Student: How does an antibody cover a helical surface where hydrophobic side chains lie among charges and amides? That is the problem with this HTH luxR-type domain-containing protein from Acidobacteriota.

The target: MINLNEIKITPRDQQVLRLLVQGCSNKEIASHLNISPRTVKQHLRTLFLRAGIKEGRKRVKLATAMFIKEQVQPCNPAIG

The starting Fv: VH: QVQLQESGPGLVKPSQTLSLTCSFSGFSLNAAFSYIGWIRQPSGKGLEWLAYIHSDEDIGYNPSLKSRLTISKDTSKNQVSLKITSVTAADTAVYFCAREVLTIFDYWGQGTLVTVSS VL: DIQMTQSTSSLSASVGDRVTITCRASQRIRNPVAWYQQKPGKAVKLLIYYADELASGVPSRFSGSGSGTDYTLTISSLQQEDFATYFCQQYRFNRWTFGQGTKLEIK

A model of the two together, with the target as the first chain:
């Protein structure tokens, strides 16, 4: 299991993934954030690789479920 | 376990500033994708999103209310605050804070009633 | 400005019934839809996100479906504790809007 607190996540990575889980296309994300679609794709590829999430149509649902679970830190949170 | 609790003044007079505090535990606002949002519900009406915060550089407001809203955090106390200026009877509502992860409000407080009345 | 419309404000049903609550978006969206349960004096509870994903700890009798403009919440076998108000919500472009709510009353 990947420890999400050990994954380097930039503010732009957060913005990009948040819009992706909202059902926005890479072009829509790019327009909203005023960056290129290629840059959007690079953020997503890097983030999913670091999170261990494989390419595929389920990656958005997997990312959402992982981050919801990992935000609960009951006893001894991982070093970030 | 994730918990959130709102606190507020109960009663506020018109034209005053409404101040609300969300105290939370079981998660860190410093973690990636960890946000707090404020939502309100006037009596017998639907829910209305007000604001979110992750950091000083990542704040959002409902555009219809933006000029009257200020959201802030105190990470050392695990608290988020919301201020609403120039209140009227239309601001009478139950106010909720909720954790937001990837734009989904997965845990909510029980809400606190604020009544704006003379 | 995506509006979410729940055309039914109140529903009556019996324990054991299959109940479907509907929600319509004012334009096509790609499933940024959540469903919430609200009981008086209780914290609001997330049931469904991304149109059809069951939230952690939610009983399997709850399910979501839909695409484009039409979204539904289904309770496959209504239980006594399911008496509540149910809201749909869209969350595209960090703009959260909620349906008006459907109050489920048990006969």
């Amino acid at each position: 299991m990947i420890n999400l607190n050990e994954i380097k996540i930039t503010p732009r990575d957060q913005q990009v993934l948040r819009l992706l889980v909202q059902g926005c296309s890479n072009k829509e994300i790019a327009s909203h954030l005023n960056i290129s679609p290629r840059t959007v794709k690079q953020h997503l590829r890097t983030l999913f690789l670091r999170a261990g999430i494989k390419e595929g149509r389920k990656r958005v649902k997997l990312a959402t479920a992982m981050f919801i679970k990992e935000q609960v830190q009951p006893c001894n949170p991982a070093i970030g | 376990q994730v918990q959130l609790q709102e606190s507020g003044p109960g009663l506020v007079k018109p034209s005053q500033t409404l101040s609300l505090t969300c105290s939370f535990s079981g998660f860190s606002l410093n973690a990636a994708f960890s946000y707090i949002g404020w939502i309100r519900q006037p009596s017998g009406k639907g829910l209305e999103w007000l604001a979110y915060i992750h950091s000083d550089e990542d704040i959002g407001y409902n555009p219809s209310l933006k000029s009257r809203l200020t959201i802030s955090k105190d990470t050392s106390k695990n608290q988020v605050s919301l201020k609403i200026t120039s209140v009227t009877a239309a601001d009478t509502a139950v106010y909720f804070c909720a954790r937001e992860v990837l734009t989904i409000f997965d845990y909510w407080g029980q809400g606190t009633l604020v009544t704006v009345s003379s | 400005d995506i509006q979410m419309t729940q055309s039914t404000s109140s529903l009556s049903a019996s324990v054991g019934d299959r109940v479907t609550i509907t929600c319509r978006a004012s334009q096509r969206i790609r499933n940024p839809v959540a469903w919430y349960q609200q009981k008086p004096g209780k914290a609001v509870k997330l049931l469904i996100y991304y149109a059809d994903e069951l939230a952690s700890g939610v009983p399997s009798r709850f399910s979501g479906s839909g695409s484009g403009t039409d979204y539904t919440l289904t309770i496959s076998s209504l239980q006594q504790e399911d008496f509540a108000t149910y809201f749909c919500q869209q969350y595209r472009f960090n703009r959260w809007t909620f349906g008006q709510g459907t109050k489920l009353e048990i006969k």

Tutor: Every structure and binding outcome here is computed, not measured. HC and LC mark the binder's heavy and light chains, each numbered sequentially; residues without a chain label are the target's. Each candidate is built on, and compared with, the best design so far.

Student: Will the target be bound less tightly after HC R99L/LC R30H?

Tutor: Yes, less tightly, by prediction. HC R99 hydrogen-bonds to the Q71 backbone, and LC R30 to the G23 backbone while pairing with E28. The candidate cannot be placed reliably, so the responsible substitution is unclear.

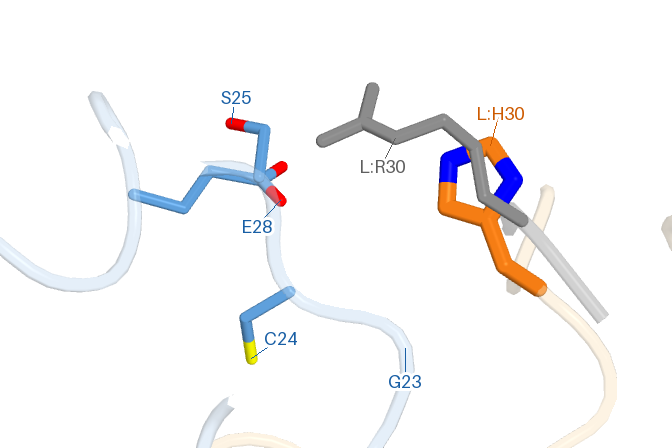
LC R30H near G23 and E28, with the old side chain gray, the new orange and target residues blue. Each close-up shows one of several predicted models, with close polar atoms joined by dashes; the text goes by what most predictions agree on, which may be fewer bonds.

Student: Does HC D106N/LC P32N weaken or strengthen binding?

Tutor: It strengthens predicted binding, and both substitutions carry forward. LC P32 only rests against Q22, whereas asparagine hydrogen-bonds to its backbone. That may explain the gain, though HC D106N also removes a charge near I68. Two hydrogen bonds to Q71 disappear elsewhere.

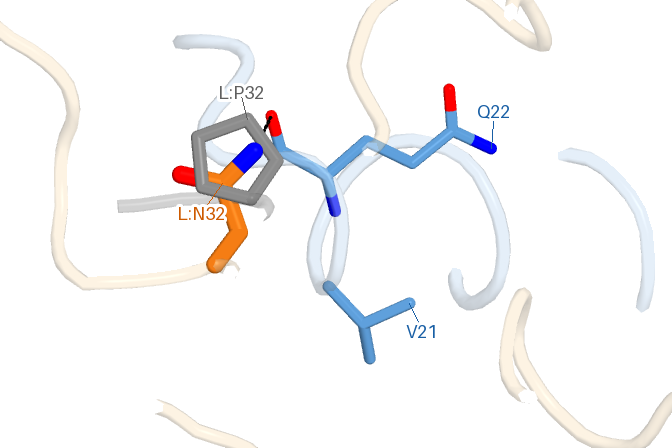
LC P32N beside V21 and Q22.

Student: What happens if we go with HC F27Y/LC D52F?

Tutor: Modelled binding gets weaker. Neither new ring holds a target contact. HC F27 only grazes Q71, so losing LC D52's salt bridge to K61 seems the likelier cost.

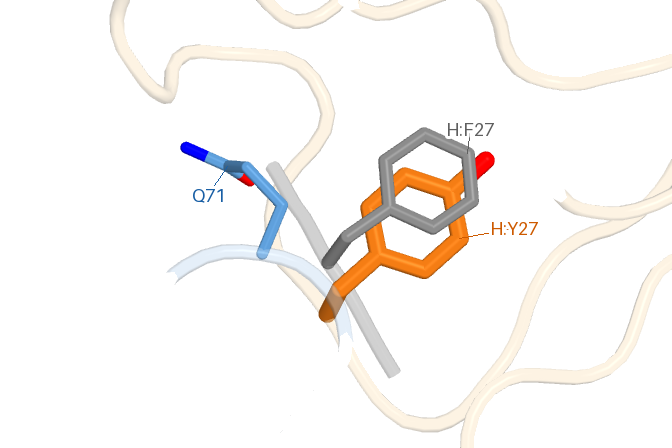
HC F27Y near Q71.

Student: Say whether HC V101A/LC N32P hurts or helps.

Tutor: It hurts predicted binding, despite some new contacts elsewhere. In CDR-H3, alanine keeps valine's contact with I68 but no longer reaches F67, and the restored proline gives up the hydrogen bond to Q22.

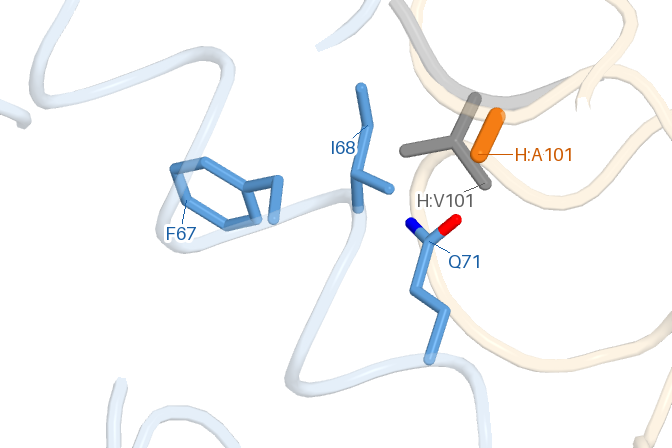
HC V101A beside F67 and I68.

Student: HC N106D/LC R92Y: keep or toss?

Tutor: Toss; computed binding worsens. Both positions only brush the target: aspartate retains I68 but not Q71, and tyrosine retains Q22 but not G23 or E28. Removing a positive charge near E28 may matter, but such faint contacts explain little.

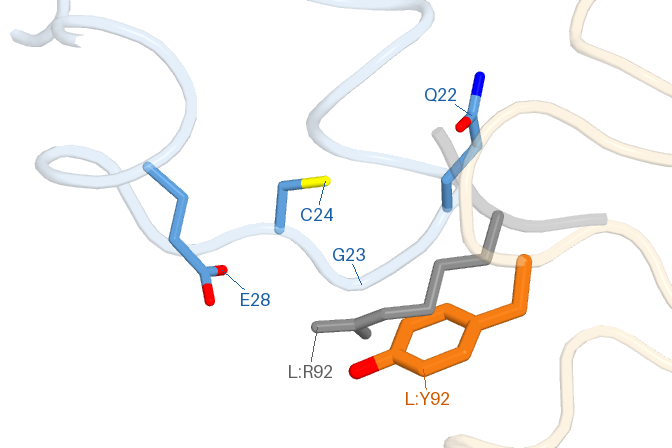
LC R92Y near Q22, G23 and E28.

Student: Rate HC V101D/LC F93R as a modification.

Tutor: Very harmful, the prediction suggests, with no dependable bound arrangement. HC V101 lies against F67 and I68, and LC F93 against C24. Charged replacements probably suit these nonpolar contacts poorly.

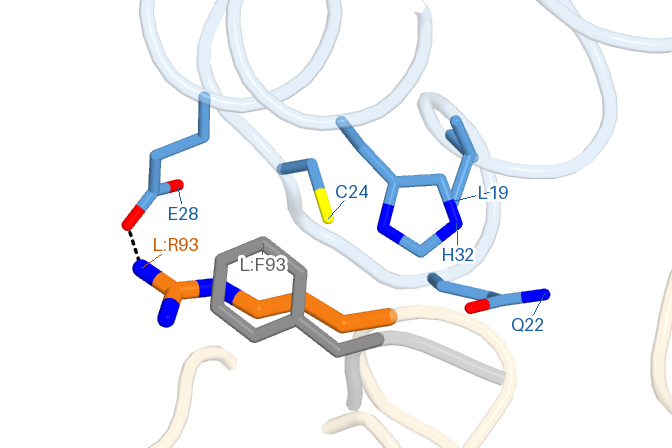
LC F93R near Q22, C24 and H32.

Student: Will the target be held less tightly after HC T103W/LC N32Q?

Tutor: No, about equally tightly in the model, so neither is adopted. Tryptophan extends threonine's Q22 contact to R18 and V21, while glutamine moves the backbone hydrogen bond from Q22 to V21. Losses elsewhere, including LC Y50's contact with V60, may offset the gains.

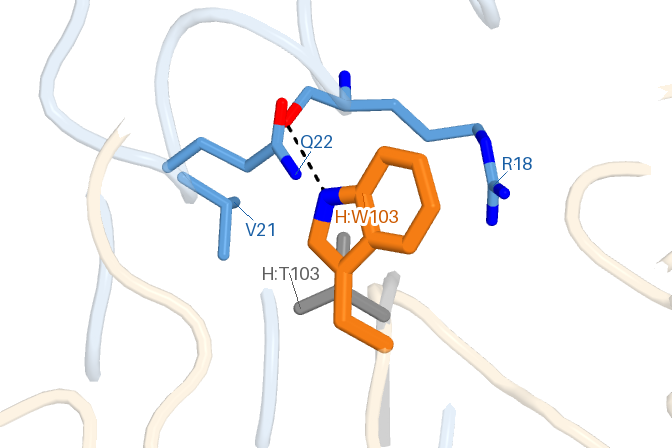
HC T103W beside R18, V21 and Q22.

Student: Does HC Y35E/HC E100Q weaken or strengthen binding?

Tutor: It greatly weakens predicted binding, leaving the placement uncertain. HC Y35 contacts Q14 and R18, and HC E100 forms a salt bridge with R18. Glutamine lacks that charge, and a glutamate in CDR-H1 apparently cannot compensate.

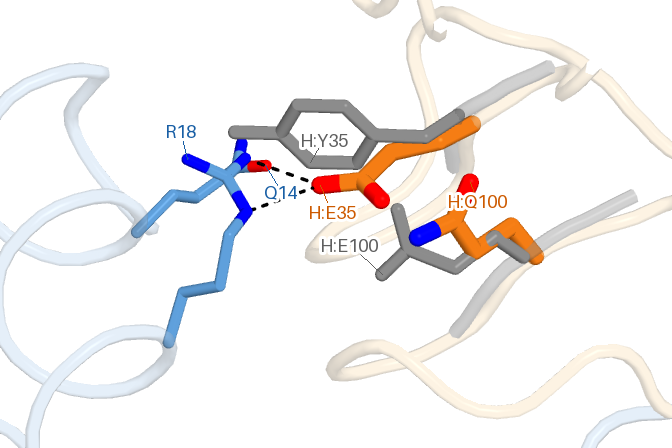
HC Y35E/HC E100Q with Q14 and R18.

Student: What happens with HC Y35E/LC Y50D?

Tutor: Computed binding gets much weaker, and no convincing complex emerges. Acids replace one ring against Q14 and R18 and another spanning V21, V60, K61 and T64. Burying carboxylates may cost more than the nearby positive charges repay.

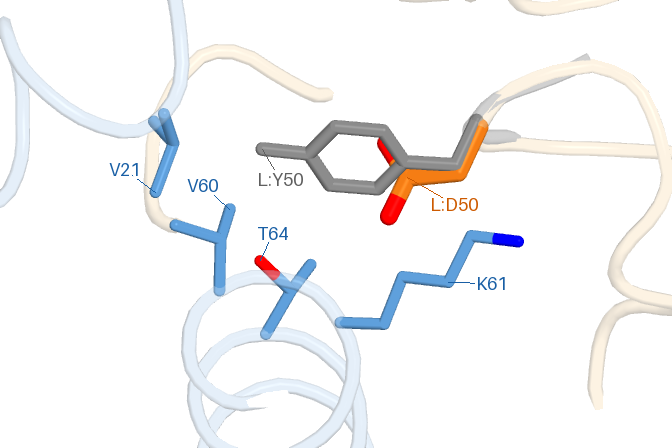
LC Y50D laid onto the earlier design's pose, with V21, V60, K61 and T64.

Student: Does LC Y49T/LC E53D hurt or help?

Tutor: It hurts, by prediction. The framework tyrosine covers T64 and I68, whereas threonine scarcely reaches I68. Aspartate still touches K61 but loses glutamate's salt bridge. The two effects aren't separated here.

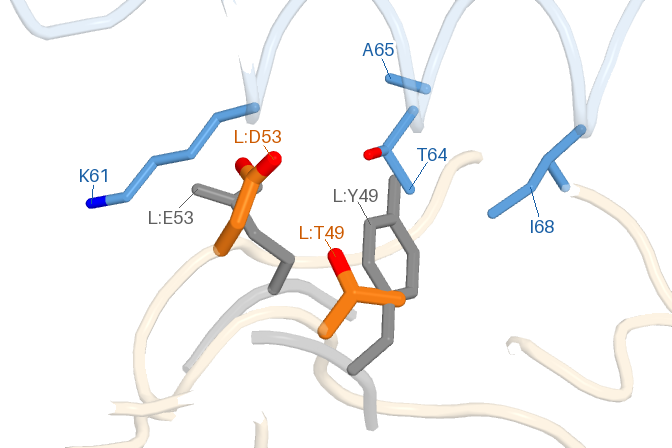
LC Y49T/LC E53D near K61, T64 and I68.

Student: HC E100W/LC Y50Q: keep or toss?

Tutor: Toss; predicted binding worsens sharply, with no trustworthy structure. The candidate removes both R18's charge partner and the ring lying over V60 and K61, and either loss could be responsible.

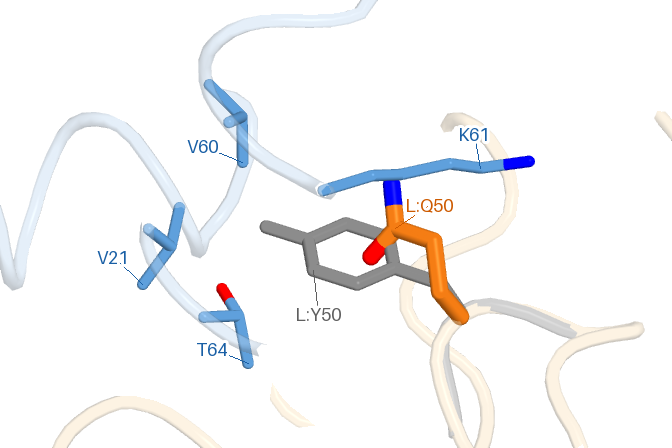
LC Y50Q laid onto the earlier design's pose, with V21, V60, K61 and T64.

Student: How would you rate HC L102F/HC N106F?

Tutor: Strongly harmful, as modelled. HC L102 nestles among L17, R18, V21, T64 and F67, while HC N106 is peripheral. Phenylalanine may overfill the leucine's pocket, although no reliable structure confirms that.

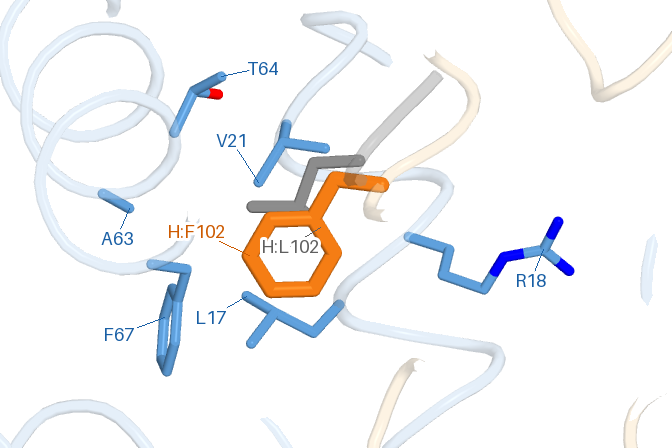
HC L102F among L17, R18, V21, T64 and F67.

Student: Will binding be looser after HC Y35N/LC N94G?

Tutor: No, it is predicted to stay about level, and the best design so far stands. Asparagine loses tyrosine's Q14 contacts and only skims R18; glycine loses the hydrogen bonds to Q22. New packing of LC F93 against L19 and H32 may compensate.

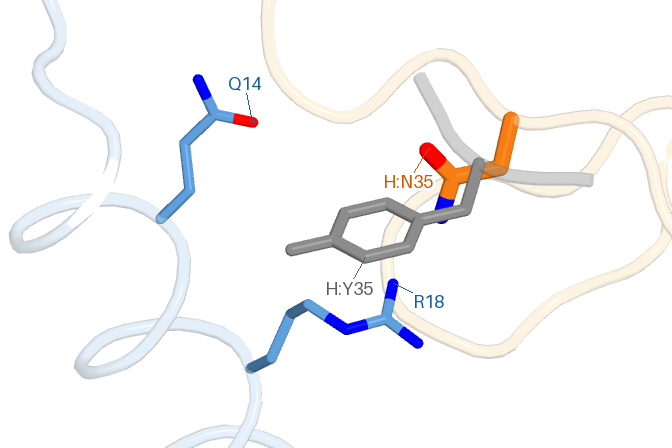
HC Y35N near Q14 and R18.

Student: Does HC T103V/LC Y49V weaken or strengthen binding?

Tutor: It weakens computed binding. HC V103 keeps the Q22 contact, but LC V49 hardly reaches T64 and I68. Both candidates that shrink this tyrosine fare worse, suggesting that its reach matters.

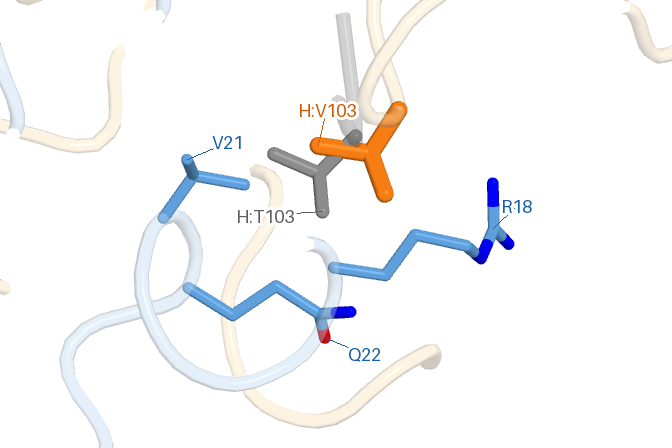
HC T103V beside R18, V21 and Q22.

Student: What happens if we go with LC E53N/LC Y91T?

Tutor: Predicted binding improves greatly, and both are kept. Asparagine stays against K61 without the salt bridge, so that bridge appears dispensable. Threonine touches Q22 as tyrosine does. LC N32 gains packing against Q22, and LC F93 against H32, while HC Y35 loses Q14. These modest shifts don't explain so large a gain.

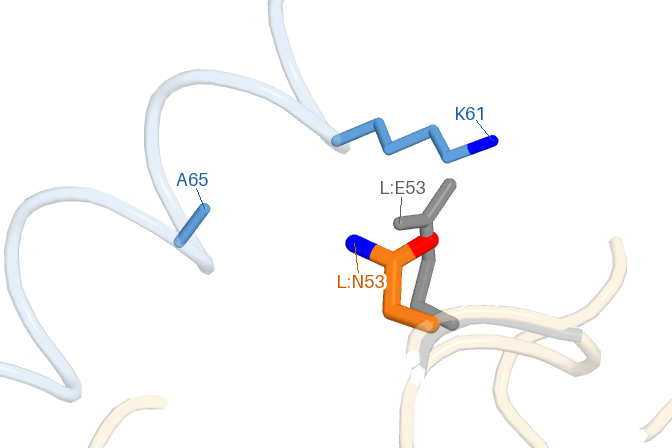
LC E53N near K61 and A65.

Student: Which design is best overall?

Tutor: HC D106N/LC P32N/LC E53N/LC Y91T, predicted to bind far better than the start, with moderate confidence in its modelled interface.

Its sequence: VH: QVQLQESGPGLVKPSQTLSLTCSFSGFSLNAAFSYIGWIRQPSGKGLEWLAYIHSDEDIGYNPSLKSRLTISKDTSKNQVSLKITSVTAADTAVYFCAREVLTIFNYWGQGTLVTVSS VL: DIQMTQSTSSLSASVGDRVTITCRASQRIRNNVAWYQQKPGKAVKLLIYYADNLASGVPSRFSGSGSGTDYTLTISSLQQEDFATYFCQQTRFNRWTFGQGTKLEIK

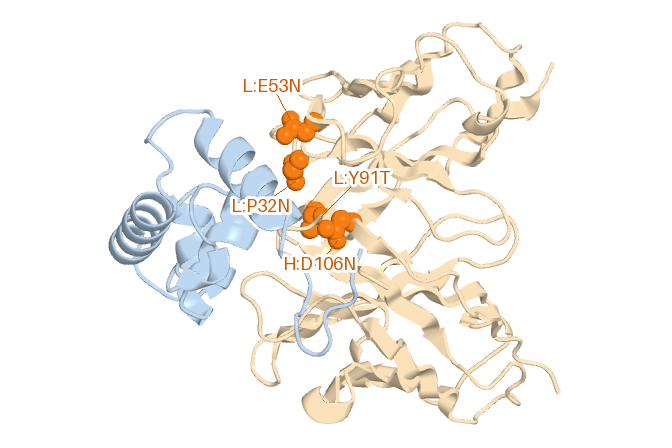
The final complex, target pale blue and binder pale orange, with side chains that differ from the start as orange spheres.

Student: So what does this target want from a binder?

Tutor: The predictions favor a hydrophobic center: HC V101 and HC L102 around F67, with HC F33 alongside, though that position is never varied. They favor tyrosines at LC 49 and LC 50 along the helix bearing V60 to I68, and an aromatic LC F93 near C24 and H32.

Around these, they favor HC E100 opposite R18, LC D52 opposite K61, LC R92 near E28, and an amide at LC 32 for the target backbone. Neutral asparagines at HC 106 and LC 53, and threonine at LC 91, accompany the gains.

Because substitutions come in pairs, each preference is an inference. The predictions disfavor charging the nonpolar contacts, putting an acid at HC 35, enlarging HC L102, shrinking those two LC tyrosines or removing R18's acidic partner.